A methionine near the end of a helix, with a glutamate close by and a pair of valines on another helical stretch, marked the site on the target, cob(I)yrinic acid a,c-diamide adenosyltransferase from Archaeoglobi. The binder was a nanobody, numbered here sequentially along its chain rather than by an antibody scheme. All structures and outcomes were computed, and none was checked by experiment.

Target sequence: MKPGWTRTLLGEAFKDSLVVECVGVVDEANAFVGVAKVFAKKEEVRKTLKEVQKRLFRVCEEFAMGRKVTEKELEWINSEIEKLESEVPKMKSFVILEKDPATAFLSAARAVVRRAERRAFTLYRNGFVSETSVEWLNRLSYLLYLLTLKEGEEFEEVHF

Starting nanobody: QVQLVETGGGLVQAGGSLRLSCVASGGTFSLYRMGWFRQAPGKERDFVAGIRVSDGSTYYQDSVKGRFTISRDNAKNTVYLQMNSLKPEDTAVYYCKALNLRGGVPDLGLYVWGRGTLVTVSS

The predicted pose of the binder on its target:
């Protein structure tokens, strides 16, 4: 490839590949959230998971379509986190979170969201997306952890 | 498969106006998130304007606010970009992009680019 000519074409192909990868991981996370929602027994958890799926769409509008995530999106997720923090037990040891299909798929969704956050951070580092969108995904992984605690009642402690 | 066809590019003098059209086919138009991007020679492809087809809400890059208007015609499955007060720095290939959403759960792996239409703004 000739220098200069291919740099711009490679830059667009590179950006597209990073966007496609990030959107794909978010789509995967959304699917696991959906499964967890179907299995969740607590109505509050189901309602919050449905709203999470809608807001994952909103975040993808930034990645794919350029609609920047704003403080409004952060306000919603931080408010949900604050509410749940007041309602769930504080863990003092390592615990196994997975006890049923809902908690298992919530934990799977959380892991995939953490992978999506890493992909989004790469987009951010390259100047392609906002820091706010990465922060929103970071807060989502914590929200999913809190929803796992809310959905489950007893957890198996693990001593290392 | 979603397909996009852009038309309306051309040569125009600074201060002039031009309207781009993007006709979408394949899938349900009301579920699309659509937008215009542009790529000047030697530059990266940049966002210009976007529209959520379902409710018509719009959003714009700061450099085009007040000059450019994105709109839709659901009967024609078409999104428009009205470009007014054109400047030489608006010279670029303009691409239409669509994200196809399905039934309240988006198809995140299904977005598509158009082939682009050239806009040249002479001083």
């Amino acid at each position: 490839m000739k220098p200069g000519w291919t740099r711009t074409l490679l830059g667009e192909a590179f950006k597209d590949s990073l966007v496609v990868e990030c959107v794909g991981v978010v789509d995967e996370a959304n699917a696991f959230v959906g499964v967890a929602k179907v299995f969740a027994k607590k109505e509050e958890v189901r309602k919050t998971l449905k709203e999470v799926q809608k807001r994952l769409f909103r975040v993808c509008e930034e990645f794919a379509m350029g609609r920047k995530v704003t403080e409004k999106e952060l306000e919603w997720i931080n408010s949900e986190i604050e509410k749940l923090e007041s309602e769930v037990p504080k863990m003092k040891s390592f615990v196994i979170l997975e006890k049923d299909p809902a908690t298992a798929f919530l934990s799977a969704a959380r892991a995939v969201v953490r992978r999506a956050e890493r992909r989004a951070f790469t987009l951010y580092r390259n100047g392609f997306v906002s820091e706010t969108s990465v922060e929103w995904l970071n807060r989502l992984s914590y929200l999913l952890y809190l929803l796992t605690l809310k959905e489950g009642e007893e957890f198996e402690e693990v001593h290392f | 498969q979603v397909q996009l066809v852009e038309t309306g590019g051309g040569l125009v003098q600074a201060g002039g106006s031009l309207r781009l059209s993007c006709v979408a086919s394949g899938g349900t138009f009301s579920l699309y998130r659509m937008g215009w991007f542009r790529q000047a020679p030697g530059k990266e492809r940049d966002f210009v304007a976007g529209i959520r087809v379902s409710d018509g809400s719009t959003y714009y890059q700061d450099s085009v606010k007040g000059r450019f208007t994105i709109s839709r015609d659901n009967a024609k499955n078409t999104v428009y970009l009205q470009m007014n007060s054109l400047k030489p720095e608006d010279t670029a290939v303009y691409y239409c992009k669509a994200l196809n959403l399905r039934g309240g759960v988006p198809d995140l792996g299904l977005y598509v680019w158009g082939r682009g239409t050239l806009v040249t703004v002479s001083s």

The first candidate made two replacements in the nanobody's CDR3, K97W and Y111R. K97 had hydrogen-bonded to the backbone of target A64 and lain against that methionine, M65, while Y111 had rested on target V19 and V20. Predicted binding was far weaker, and no reliable pose emerged. A bulky indole in place of a slender amine, or a charge against the valines, could have been responsible.

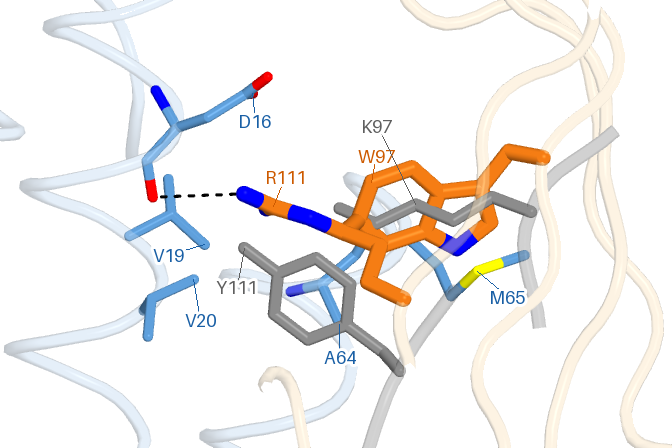
K97W and Y111R are shown with target D16, V19, V20, A64 and M65, with old side chains gray, new ones orange and target residues blue. In every panel, a dashed line is a polar contact in that particular model; a bond that most other predictions lack is treated as absent in the text.

The next candidate paired P106T with Y111F, both in CDR3. P106 had no steady contact with the target, and Y111 lay on the valines. Predicted affinity rose, making this the current lead. T106 also stayed clear, while F111 kept the valines and added target D16. Losing the hydroxyl may have suited this largely nonpolar patch, although replacing proline could also have altered the loop.

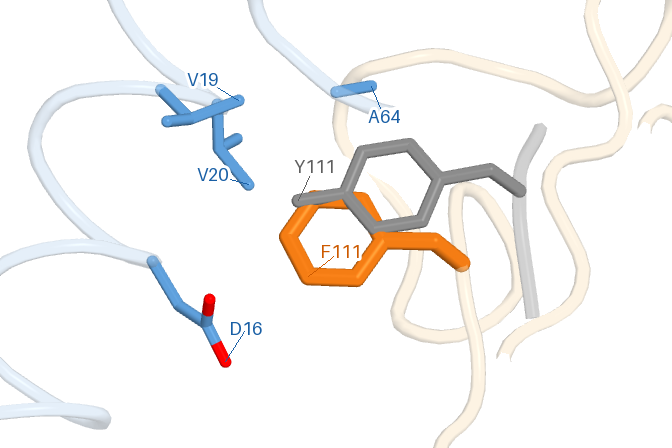
Y111F is shown with target D16, V19, V20 and A64.

Y59E in CDR2 was then combined with F111A. In the current lead, Y59 leaned on target R67, and F111 covered D16, V19 and V20. Predicted affinity fell sharply, leaving no dependable pose. Removing both aromatic rings probably cost more packing than any attraction between glutamate and R67 could repay.

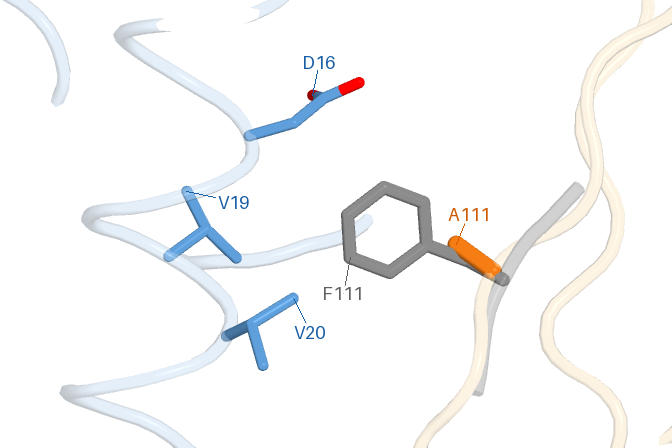
F111A is overlaid on the earlier design's pose, beside target D16, V19 and V20.

Another candidate carried L99I and F111L in CDR3, where L99 sat against target A64 and M65, and F111 against D16 and the valines. Predicted binding was essentially unchanged, and the lead stood. I99 kept the same partners, but L111 lost V19. The pose shifted, bringing binder Y59 onto M65 and binder L101 onto V23 and C60, which may have offset the loss.

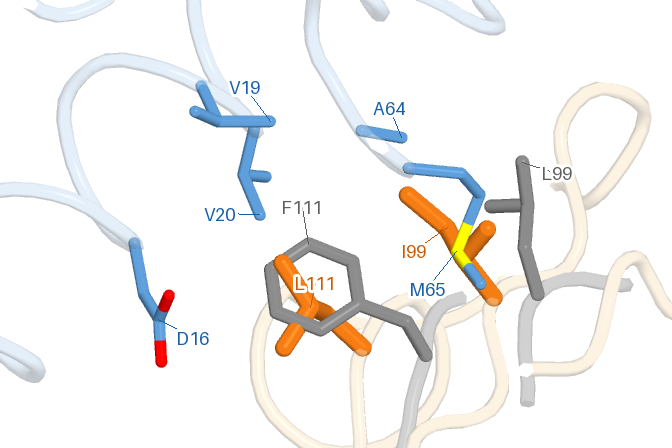
L99I and F111L are shown with target D16, V19, V20, A64 and M65.

S57D in CDR2 came together with K97E. S57 had only grazed target R67, whereas K97 engaged both A64 and M65. The result was much lower predicted affinity and no credible pose. Glutamate cannot donate a hydrogen bond to a backbone carbonyl and might be repelled by target D16, though S57D may have contributed too.

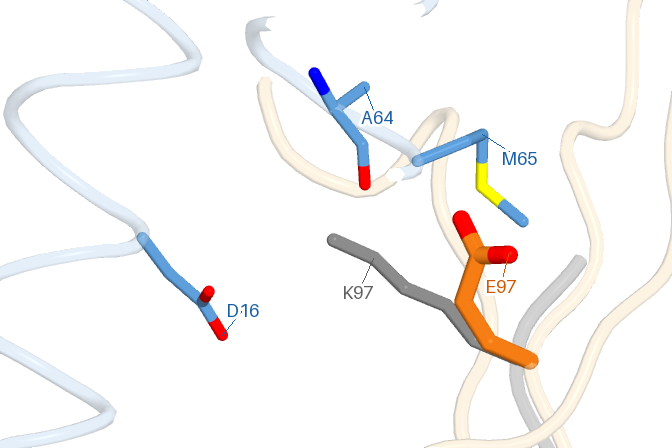
K97E is overlaid on the earlier design's pose, beside target D16, A64 and M65.

Y59S, made alone, replaced the CDR2 ring that rested on target R67. Predicted binding became far weaker, and the complex could not be modelled with confidence. Serine retained a hydroxyl but offered no broad face for the arginine to lie against, suggesting that the ring was what mattered.

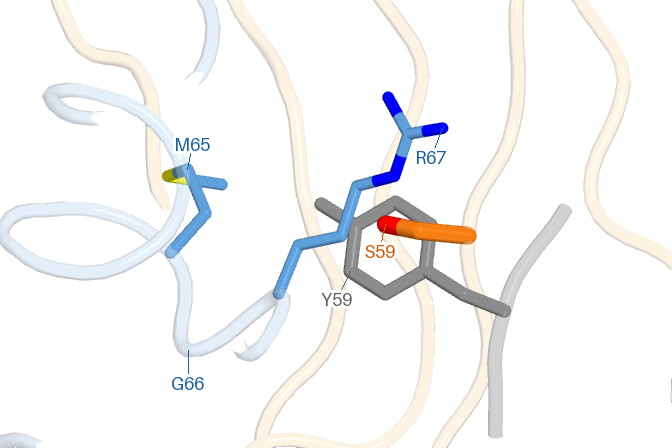
Y59S is shown with target M65, G66 and R67.

L99G removed the side chain that met target A64 and M65. Predicted affinity was lower. G99 merely brushed M65, and although binder R33 gained contact with M65 and binder L101 with E61, these apparently did not make up for the leucine's nonpolar surface.

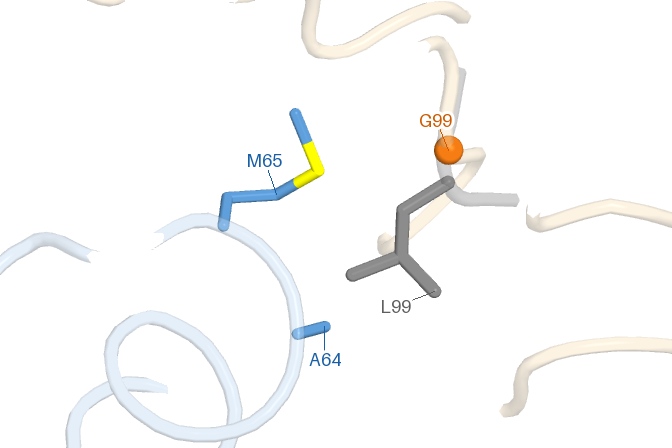
L99G is shown with target A64 and M65.

L99I returned, this time with F111Y, again altering the residues on target A64 and M65 and on D16, V19 and V20. Predicted affinity dropped steeply. I99 held its contacts. Y111 kept the valines and hydrogen-bonded to the V20 backbone but lost D16, while binder F47 left G66 and binder R33 reached M65. Since L99I had been tolerated alongside leucine at 111, suspicion fell on the tyrosine hydroxyl, whose new bond may not have repaid the cost of burying it.

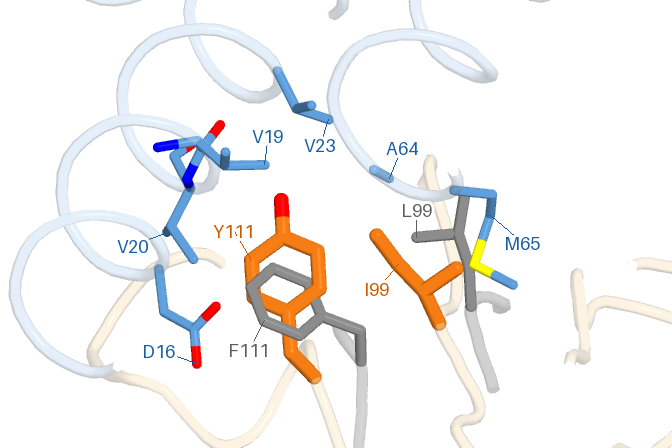
L99I and F111Y are shown with target D16, V19, V20, V23, A64 and M65.

M34F enlarged a CDR1 residue that had scarcely reached target M65. Predicted binding was weaker. F34 made equally marginal contact, so the interface did not explain the decline. This position usually points into a nanobody's core, where a rigid ring might have fitted poorly.

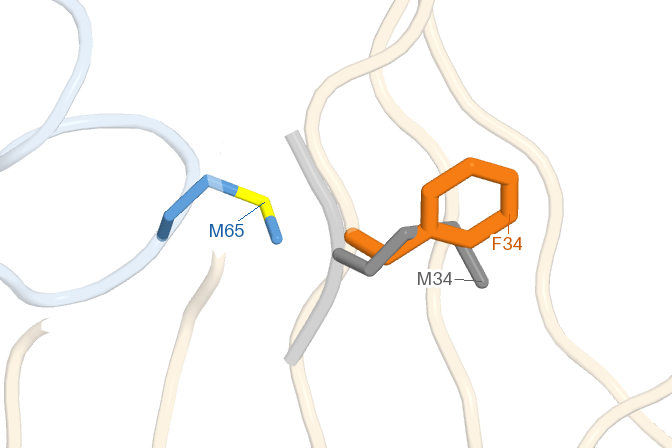
M34F is shown with target M65.

With L99K, a lysine took the place of the leucine against target A64 and M65. Predicted affinity fell a long way, and no convincing pose remained. Burying a charge on this nonpolar surface was probably costlier than leaving the space empty, as glycine had.

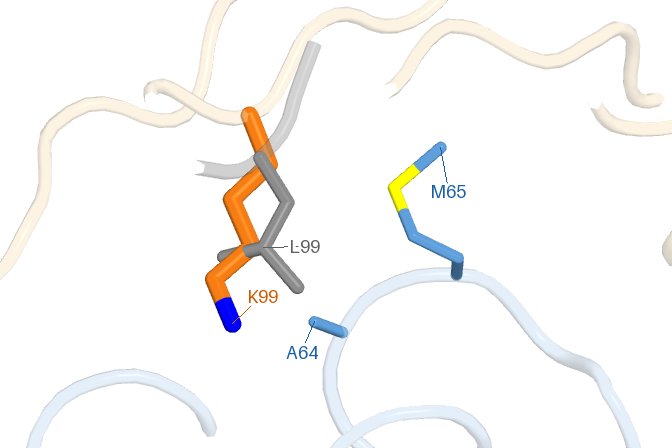
L99K is shown with target A64 and M65.

The following candidate joined R33P in CDR1 to L99N. R33 had packed against target E61 and formed a salt bridge with it, and L99 had covered A64 and M65. Much weaker binding was predicted, with no trustworthy pose. Proline gave up the charge pair and constrained the backbone, while asparagine put a polar amide in a nonpolar spot. Either might have sufficed.

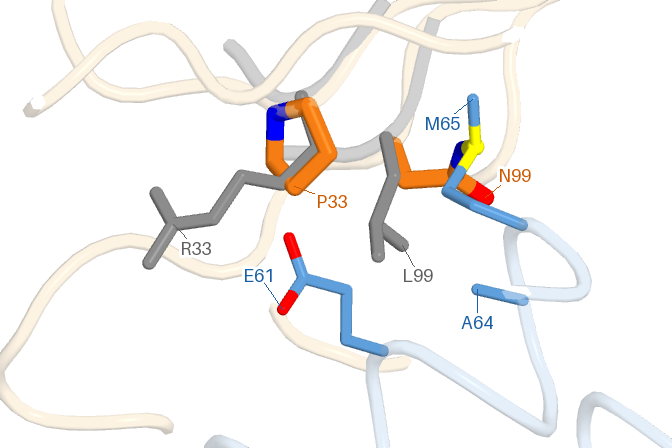
R33P and L99N are shown with target E61, A64 and M65.

K97R kept the positive charge on the residue that bonded to the target A64 backbone and touched M65. Predicted affinity fell. R97 preserved both interactions and even added a salt bridge to target D16, so the contacts gave no clear reason. Perhaps the larger guanidinium group was harder to accommodate or to strip of water.

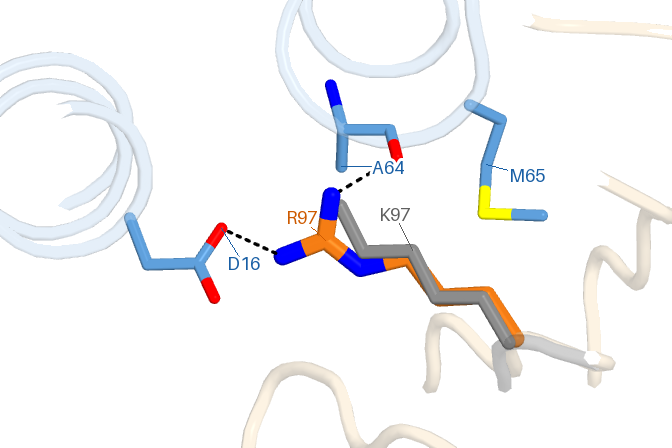
K97R is shown with target D16, A64 and M65.

Y59W exchanged the tyrosine on target R67 for tryptophan. Predicted binding was far stronger, and this candidate became the current lead. W59 still lay on R67, but also packed against M65 and hydrogen-bonded to its backbone. Binder R33 gained M65 as well, and binder L101 gained C60. The indole seemed to supply both a wider face and a well-placed donor, consistent with the loss seen for serine.

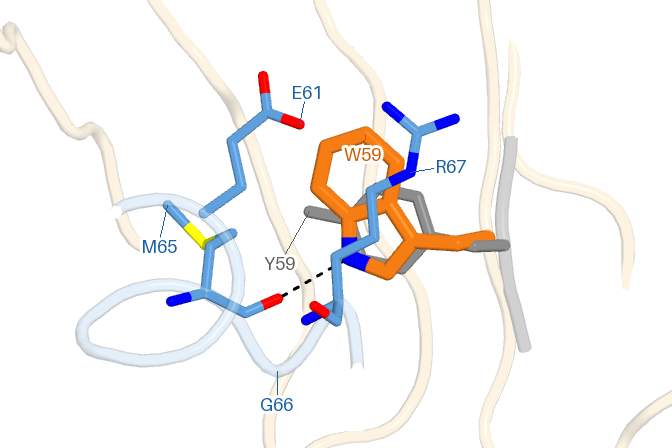
Y59W is shown with target E61, M65, G66 and R67.

Two CDR3 replacements, D107G and L110N, were applied to this lead. D107 had only skimmed target V20, while L110 sat on V20 and V23. Predicted affinity was far lower, and the pose became uncertain. Asparagine was probably a poor partner for the valines, although glycine may also have loosened the loop.

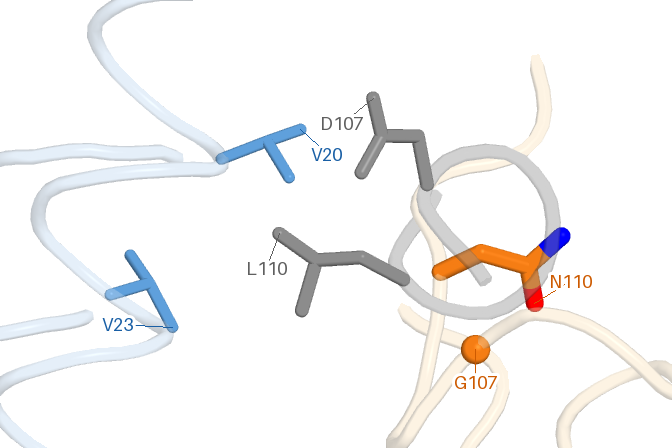
D107G and L110N are overlaid on the earlier design's pose, beside target V20 and V23.

T106G was paired with L110F in the same loop. T106 had no lasting target contact, and L110 lay on V20 and V23. Predicted affinity rose, and the candidate took over as the current lead. G106 remained off the target, whereas F110 kept both valines and extended to G24 and D27, and binder L108 gained D16. The ring plausibly fitted the flat surface left by the target's glycine, but added flexibility at 106 could have shared the credit.

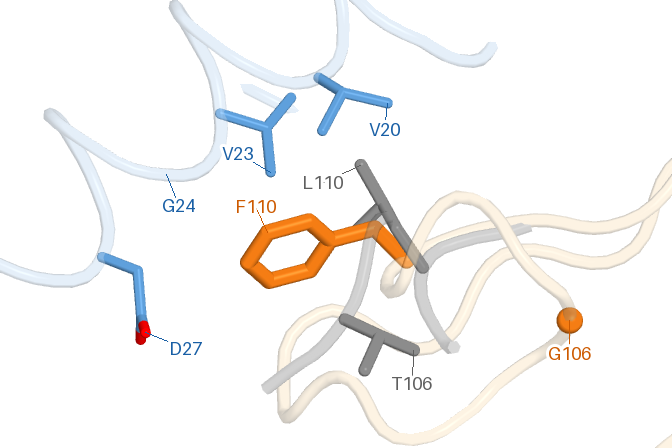
T106G and L110F are shown with target V20, V23, G24 and D27.

That candidate was the best overall. It differed from the start by Y59W, P106G (by way of threonine), L110F and Y111F, and had far stronger predicted binding with a confidently modelled interface.

Final nanobody: QVQLVETGGGLVQAGGSLRLSCVASGGTFSLYRMGWFRQAPGKERDFVAGIRVSDGSTWYQDSVKGRFTISRDNAKNTVYLQMNSLKPEDTAVYYCKALNLRGGVGDLGFFVWGRGTLVTVSS

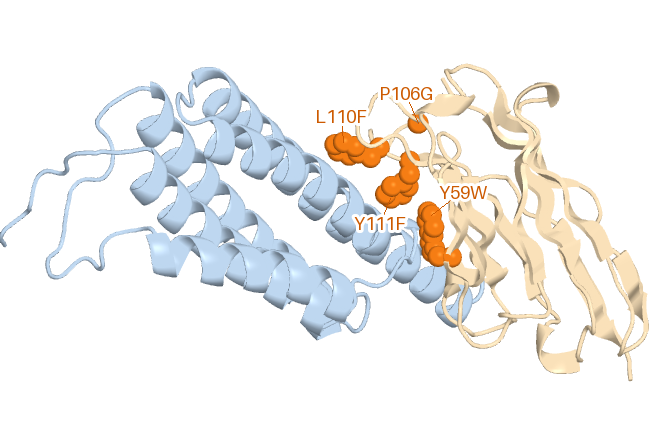
The final complex is shown with the target pale blue, the binder pale orange and the side chains that differ from the start as orange spheres.

The predictions favored a binder that covered two largely nonpolar patches on this target. Around target A64, M65 and R67, they favored tryptophan at binder position 59, a branched hydrophobic residue such as leucine at 99, and lysine rather than arginine at 97 to reach the A64 backbone. Framework F37 and F47 completed the enclosure of M65. Across target V19, V20, V23 and G24, the best design placed phenylalanines at binder positions 110 and 111, and leucine at 111 was tolerated in one pairing. Polar contacts bordered these patches: binder R33 and R52 formed salt bridges with target E61, and binder W113 hydrogen-bonded to D16, though none was tested alone.

The predictions disfavored a small residue at 59, glycine or lysine at 99, and phenylalanine at 34. Less certainly, because the replacements came in pairs, they argued against polar groups facing the valines and against shrinking 111 to alanine. An extra hydrogen bond or salt bridge did not by itself ensure higher predicted affinity, and the clearest gain came where one accompanied broader packing.